# Mutating a nanobody against a bacterial solute-binding family protein

The target is a bacterial protein annotated as containing a solute-binding protein family 5 domain, and the sequence used here may be just one domain of it. The site comprises its C-terminal helix, a stretch near its N-terminus and a short neighbouring loop. All structures and outcomes here are computed, and none rests on a binding measurement.

Target sequence: MINSHFQAVEKTINDDPLVITFDLERIYTSQIRAYIKGKINFADGTSLALFQHVQIAENGLDITDYRYHYMNADGQMIFRYDNAPHHREIETFPHHKHLQTGLQCAIMPTVKDILREIDLIIMEALI

Starting nanobody: QVQLVETGGGLVQTGGSLRLSCKASGRTSRIFGYGWFRQAPGKERDFVAKIFRRYDETTYADSVKGRFTISRDNASNMVYLLMNNLKPEDTAVYYCAAVALPRRSRREADLYLYWGQGTQVTVSS

Co-folded model of the target and the binder:
Amino acid sequence: MINSHFQAVEKTINDDPLVITFDLERIYTSQIRAYIKGKINFADGTSLALFQHVQIAENGLDITDYRYHYMNADGQMIFRYDNAPHHREIETFPHHKHLQTGLQCAIMPTVKDILREIDLIIMEALI
Amino acid sequence: QVQLVETGGGLVQTGGSLRLSCKASGRTSRIFGYGWFRQAPGKERDFVAKIFRRYDETTYADSVKGRFTISRDNASNMVYLLMNNLKPEDTAVYYCAAVALPRRSRREADLYLYWGQGTQVTVSS
Repeated sequence: MINSHFQAVEKTINDDPLVITFDLERIYTSQIRAYIKGKINFADGTSLALFQHVQIAENGLDITDYRYHYMNADGQMIFRYDNAPHHREIETFPHHKHLQTGLQCAIMPTVKDILREIDLIIMEALI
Repeated sequence: QVQLVETGGGLVQTGGSLRLSCKASGRTSRIFGYGWFRQAPGKERDFVAKIFRRYDETTYADSVKGRFTISRDNASNMVYLLMNNLKPEDTAVYYCAAVALPRRSRREADLYLYWGQGTQVTVSS
């Protein structure tokens, strides 16, 4: 269950034509808990720092913690999605999105959602 | 190397319809998106519509929403712009554009932007 989930995450990244390289590490902390962490590099020099912790639960696999930090070649944040419990005032707590302009409400994205947003940002800058 | 050739331009009356076609040839397997742009005399080139190949995501300029439709046929490497309810302000040279990926590399990647030669659309009153 955990292995097939992480395989699907890696396949989604590898299938994105704007991804040039990626380096992801799986860490199993118990029989029912693990995380995947690493960096994905895109064709325009931007990158995504990805972290996703998962846990086996009664109804399948839960994503308990995540951080998807997208940045330019100089390391400046373009956006970040995470669920750190620091912003109790927002309607989507604990899920939120950071921009250079501030904090937004956001539901938990899938990795596919993140890559779609990045692909569109890259295309918008070119066309 | 990618080449783009637009066809289907012409003269049409206000309220009429026209379908533009763009044939992509060459190394088309690396194209991830197409766009249509237009340039009226004395003006800058303006965005009209784009389609993102991977997700079939489309985006339109506000001035054409509801009237224009971008589509593609992957088997023939064709991109279309169906233009309905045409107005005199739609008169312009219409350009097809494509964004293509280089081969994957550990070095910095280059994204390539290709343009067609343009096709004239004239909408008479």

Numbering runs sequentially along each chain, without an antibody scheme. The target's helix presents residues from K112 to L126, followed by I127. Its N-terminal stretch includes D15 to T21, and its loop carries A43 and D44. Every mutation is in the binder, and each mutant is built on and compared with the running best. Initially that is the starting nanobody, which has no reliably modelled position on the target.

## R54H, E57D and V99A

With R54H and E57D in CDR2 and V99A in CDR3, predicted binding is essentially unchanged. All three side chains shrink and one positive charge is largely removed, but the placement stays uncertain. The start remains the running best.

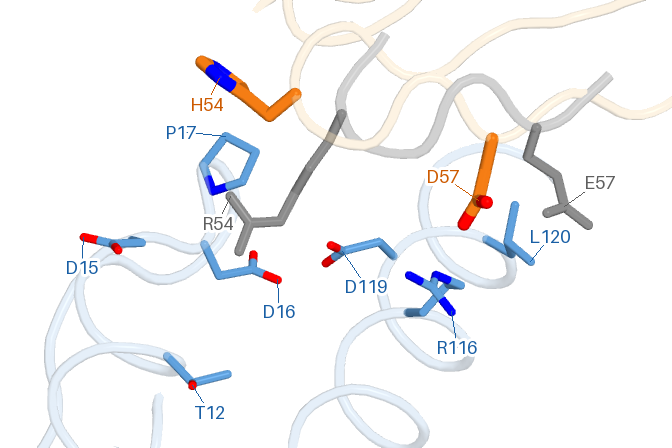
R54H and E57D near target D15, D16 and R116, with old side chains gray, new ones orange and target residues blue. Each close-up shows one of several predicted models, with close polar atoms joined by dashes; the text follows the consensus of the predictions, so the two can differ.

## F32W, F52S and R107S

Combining F32W, F52S and R107S gives weaker predicted binding. CDR1 gains a larger ring, CDR2 loses one and CDR3 loses a charge. Without a dependable model of either complex, contacts cannot explain the decline.

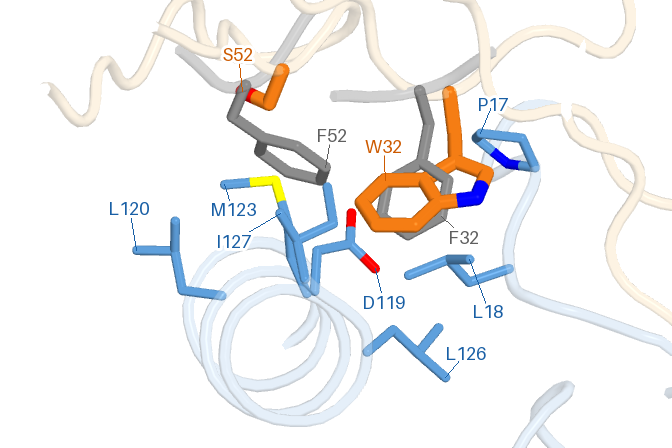
F32W and F52S with target L18, L120, M123 and L126.

## K50Y, V99Y, S105M and L111M

The predicted effect of K50Y, V99Y, S105M and L111M is negative. Tyrosines replace a CDR2 lysine and a CDR3 valine, and two flexible methionines enter CDR3. The added bulk yields no defined interface.

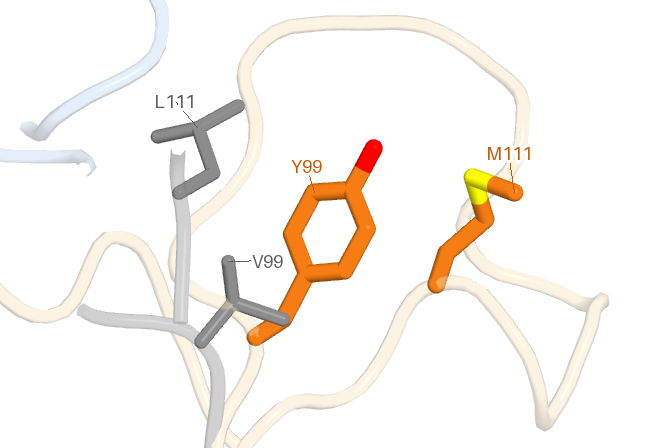
L111M and V99Y, with the old binder laid onto the new pose and no target residue close enough to draw.

## R54E, E57F and L113F

R54E, E57F and L113F together are expected to reduce affinity. One CDR2 charge is reversed, another gives way to a ring, and a CDR3 leucine becomes aromatic. The binder's position remains unresolved.

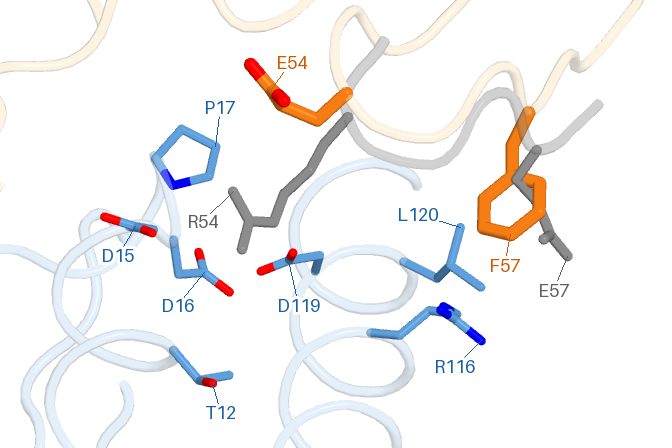
R54E and E57F beside target D15, D16, R116 and L120.

## R54K, R104K and A109V

For R54K, R104K and A109V, predicted binding is reduced. The lysines in CDR2 and CDR3 keep the positive charges but lack arginine's broad hydrogen-bonding group, while valine adds a little bulk. No trustworthy contacts show which matters.

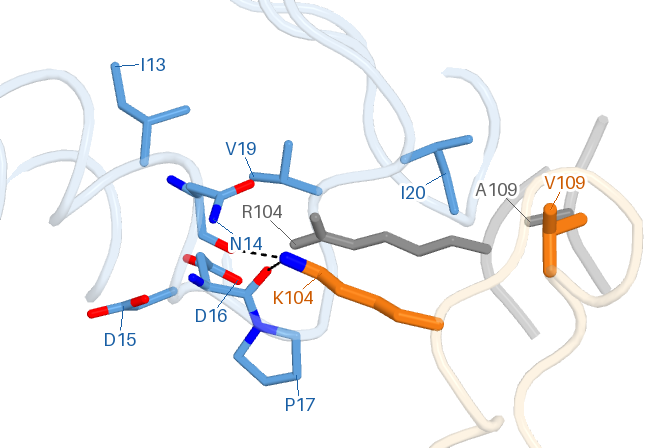
R104K and A109V alongside target I13 to P17, V19 and I20.

## F32Y, R54S, Y55F and R104V

The mutant carrying F32Y, R54S, Y55F and R104V has weaker predicted binding. It adds a hydroxyl to a CDR1 ring, takes one from a CDR2 ring and drops two arginines, again without settling on the target.

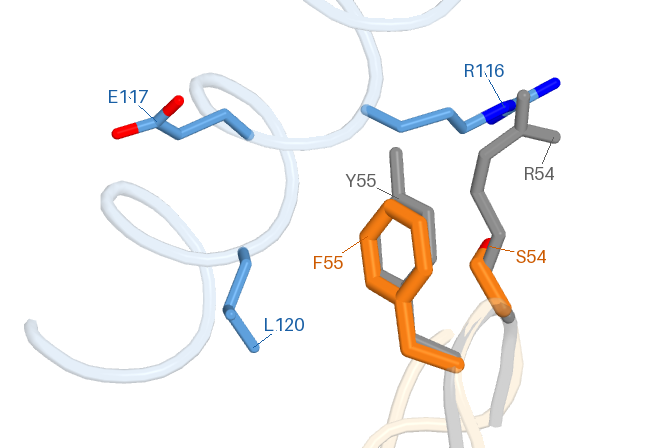
Y55F and R54S near target R116, E117 and L120, with the old binder laid onto the new pose.

## Y55S, R104K and S105N

Y55S, R104K and S105N have a negative predicted effect. CDR2 loses an aromatic side chain and CDR3 undergoes two mild polar exchanges. The docking is too uncertain to suggest a cause.

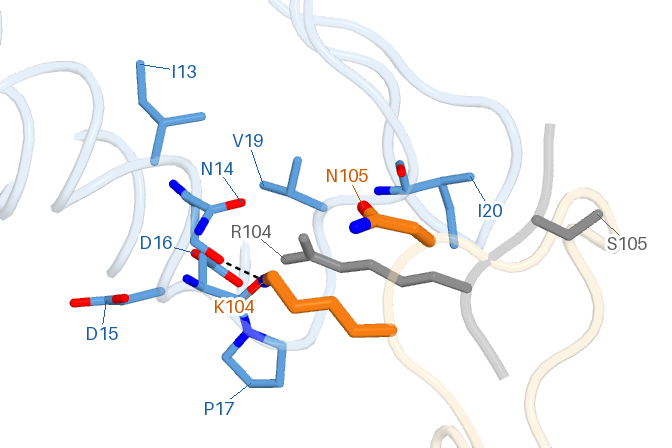
R104K and S105N next to target N14, D15, D16 and V19.

## Y55R, R104P and L111A

With Y55R, R104P and L111A, predicted binding is reduced. A charge replaces the CDR2 tyrosine, while CDR3 acquires a backbone-restricting proline and loses hydrophobic surface. No clear binding mode emerges, and the start is still the running best.

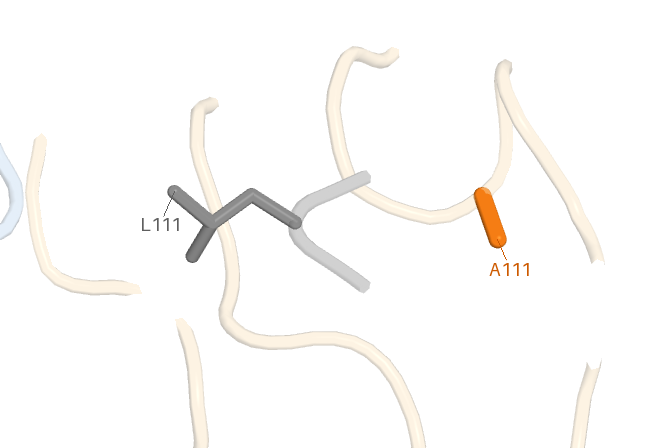
L111A, with the old binder laid onto the new pose and no target residue within drawing range.

## V99A, L101V and D110K

V99A, L101V and D110K, all in CDR3, make predicted binding far stronger. The binder now has a defined position. Its A99 lightly brushes target L126 and I127, and its V101 grazes target P17, L18 and A43. Binder K110 forms a backbone-to-backbone hydrogen bond with target A43.

The smaller side chains may let CDR3 sit closer. The hydrogen bond does not use the lysine side chain, so any benefit of the charge reversal may be indirect, perhaps through the acidic surroundings of the site. No mutation can be credited alone, and all three are carried forward.

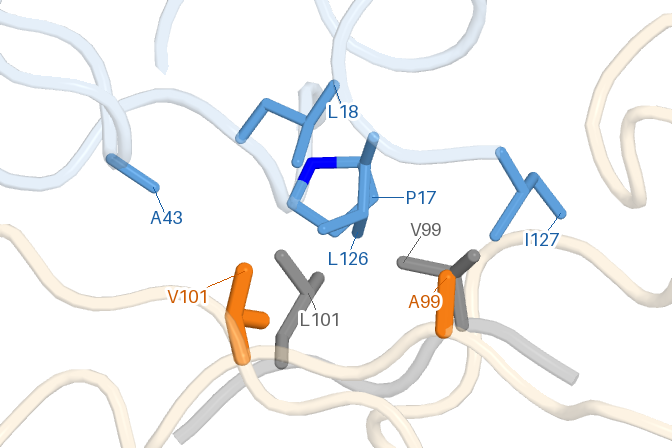
V99A and L101V with target P17, L18, A43, L126 and I127.

## R30S, G35F, F52I and R107S

The modelled interface improves with R30S, G35F, F52I and R107S. In CDR1, G35 hardly reaches target I127, whereas F35 packs against both M123 and I127, plausibly covering exposed hydrophobic surface. In CDR2, I52 keeps the old ring's contacts with target D119, L120 and M123 but gives up L18.

The serines shed contacts. Binder R30's hydrogen bond to the target P17 backbone disappears, and position 107 goes from packing on target T21 to skimming I20. Elsewhere, binder R54 exchanges packing on target P17 for a hydrogen bond to the T12 backbone, and binder V101 settles against P17. Binder Y55 gains target K112 but loses a hydrogen bond to D119, and binder R104 loses one to the target N14 backbone. The new packing may outweigh these losses, and this mutant becomes the running best.

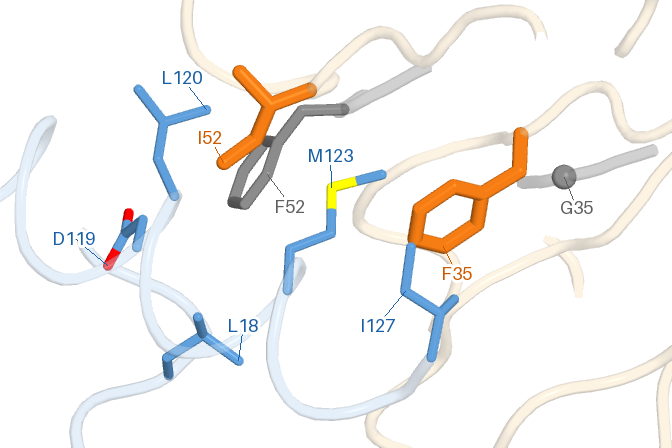
F52I and G35F with target L18, D119, L120, M123 and I127.

## F32I, I51G and E57T

Predicted binding is weaker after F32I, I51G and E57T. The F32 ring in CDR1 spans target L18, M123 and L126, while isoleucine reaches only P17 and L18, leaving the helix. In CDR2, T57 still lies against target R116 but cannot form the glutamate's salt bridge. Position 51 only grazes target M123 either way, although glycine may loosen the loop.

Binder L111 picks up target L18 as binder V101 loses P17. The lost helix packing and charge pair are the likeliest costs, and the running best stands.

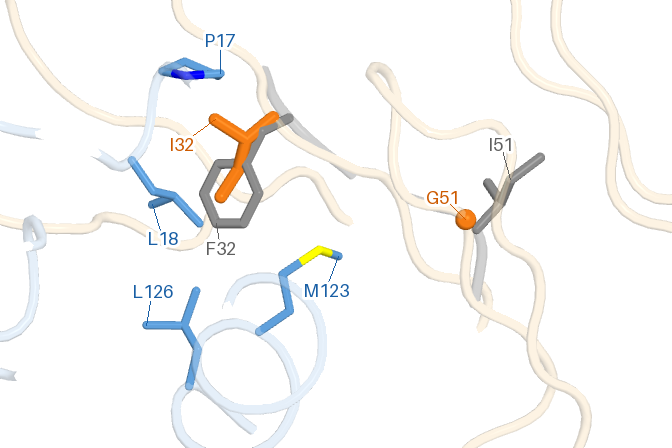
F32I and I51G with target P17, L18, M123 and L126.

## I51Y, R54F, Y55P and Y112T

I51Y, R54F, Y55P and Y112T are expected to reduce affinity sharply. The binder no longer docks reliably. In the running best, its R54 packs on target D15 and D16, forms a salt bridge with D16 and hydrogen-bonds to the T12 backbone. Its Y55 lies along target K112, R116 and D119 and hydrogen-bonds to the R116 backbone.

Phenylalanine cannot pair with an acid, and proline removes the aromatic surface while constraining CDR2. Binder I51 and Y112 touch the target only lightly, so mutating them might act through loop shape instead. The mutant is discarded.

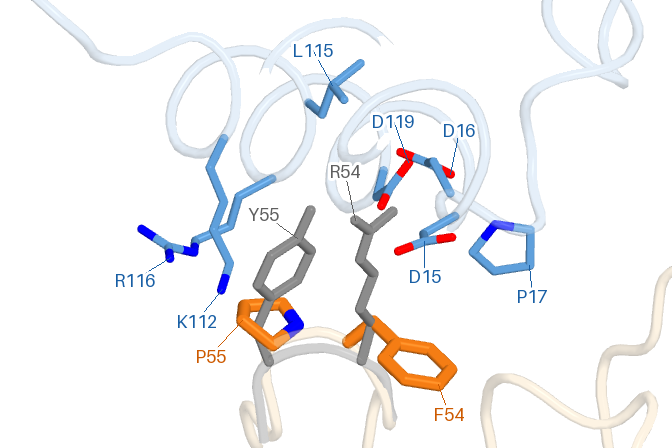
R54F and Y55P near target D15, D16, K112, R116 and D119.

## Y55F, A99I and V101R

With Y55F, A99I and V101R, the modelled interface deteriorates severely. No credible placement survives. Phenylalanine keeps the ring that binder Y55 lays on the helix but lacks its hydrogen-bonding hydroxyl. In CDR3, isoleucine may crowd the spot where A99 just meets target M123 and L126. Arginine puts a long, charged chain where V101 rests on nonpolar target P17 and L18. Any of these could contribute, and none is kept.

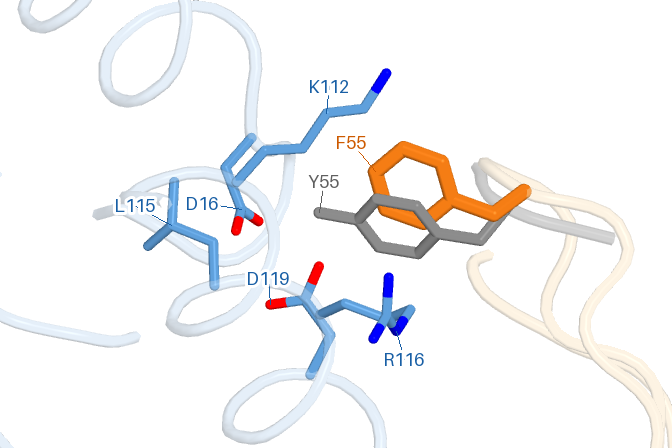
Y55F with target D16, K112, L115, R116 and D119, the mutant laid onto the earlier design's pose.

## R53V, R54H and E57D

Predicted binding is improved by R53V, R54H and E57D in CDR2. Position 53 makes no lasting target contact before or after. H54 gives up the arginine's salt bridge to target D16 and hydrogen bond to T12, and packs on D15 and P17. The shorter D57 retains both packing and the salt bridge with target R116.

Binder Y55 now packs on and hydrogen-bonds to target D16, possibly using room vacated by the arginine, and binder K50 gains target L120. Binder I52 and V101 lose target M123 and P17, respectively. R54H and E57D brought no gain alongside V99A in the starting nanobody, so their value may depend on an established interface or on R53V. All three join the running best.

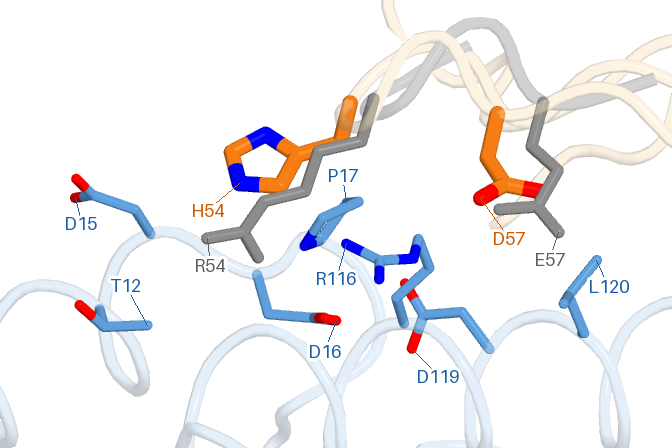
R54H and E57D with target D15, D16, P17, R116 and L120.

## K50N, H54R and A99I

The predicted effect of K50N, H54R and A99I is strongly negative. Binder K50 packs on target L120 and forms a salt bridge with E124, whereas the short, neutral asparagine only packs on M123. The restored R54 contacts target D15 and hydrogen-bonds to its backbone, but misses P17. Meanwhile binder Y55 loses target L115 and its packing and hydrogen bond with D16.

Binder I99 now packs on target L126, binder I52 regains M123, and binder R106 hydrogen-bonds to the target N14 and V19 backbones. These gains apparently cannot offset the lost charge pair and tyrosine contacts, and the mutations are dropped.

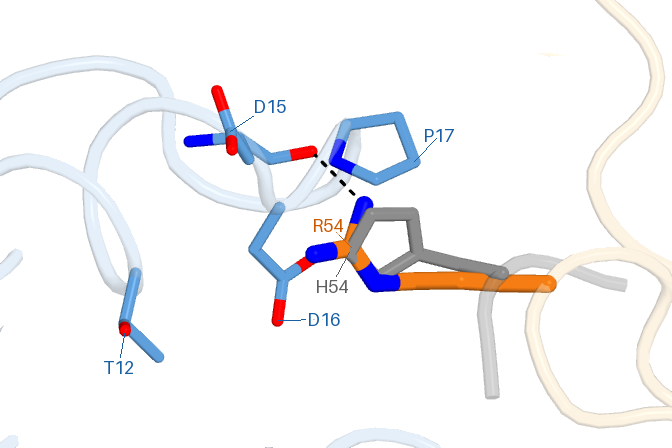
H54R with target T12, D15, D16 and P17.

## What the target asks of a binder

The best design overall carries R30S, G35F, F52I, R53V, R54H, E57D, V99A, L101V, R107S and D110K. Its predicted binding is far stronger than the start's, and its interface is modelled with confidence.

Final nanobody: QVQLVETGGGLVQTGGSLRLSCKASGRTSSIFGYFWFRQAPGKERDFVAKIIVHYDDTTYADSVKGRFTISRDNASNMVYLLMNNLKPEDTAVYYCAAAAVPRRSRSEAKLYLYWGQGTQVTVSS

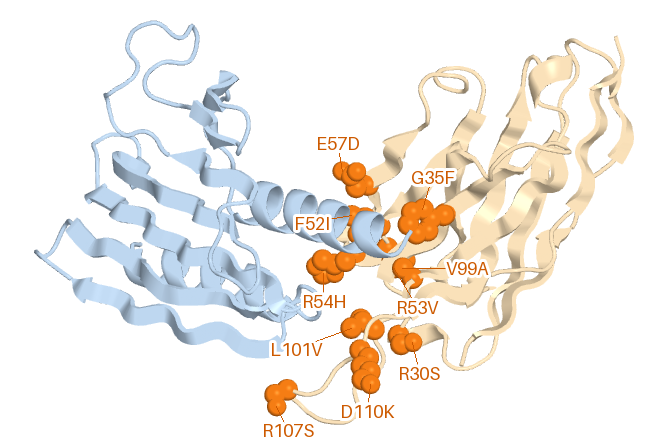
The final complex, with the target pale blue, the binder pale orange and side chains that differ from the start as orange spheres.

Because mutations always come in groups, preferences at single positions are inferences. The predictions favor hydrophobic cover for target L18, M123, L126 and I127, supplied by binder F32, F35, framework F37, V101 and L113. Binder I52 extends this along the helix to target L120, and binder L111 covers target A43, D44 and I122.

Around that patch they favor matched charges: a long basic side chain at binder 50 for target E124, and an acid at binder 57 for target R116. Tyrosine at binder 55 links the helix to target D16, with histidine at 54 resting on D15 and P17. Binder R103 hydrogen-bonds to the backbone of target P17 and V19.

The predictions also favor small, nonpolar residues at binder 99 and 101. They caution against adding bulk or charge there, neutralizing binder 50 or 57, removing the ring at 32, or replacing the tyrosine at 55.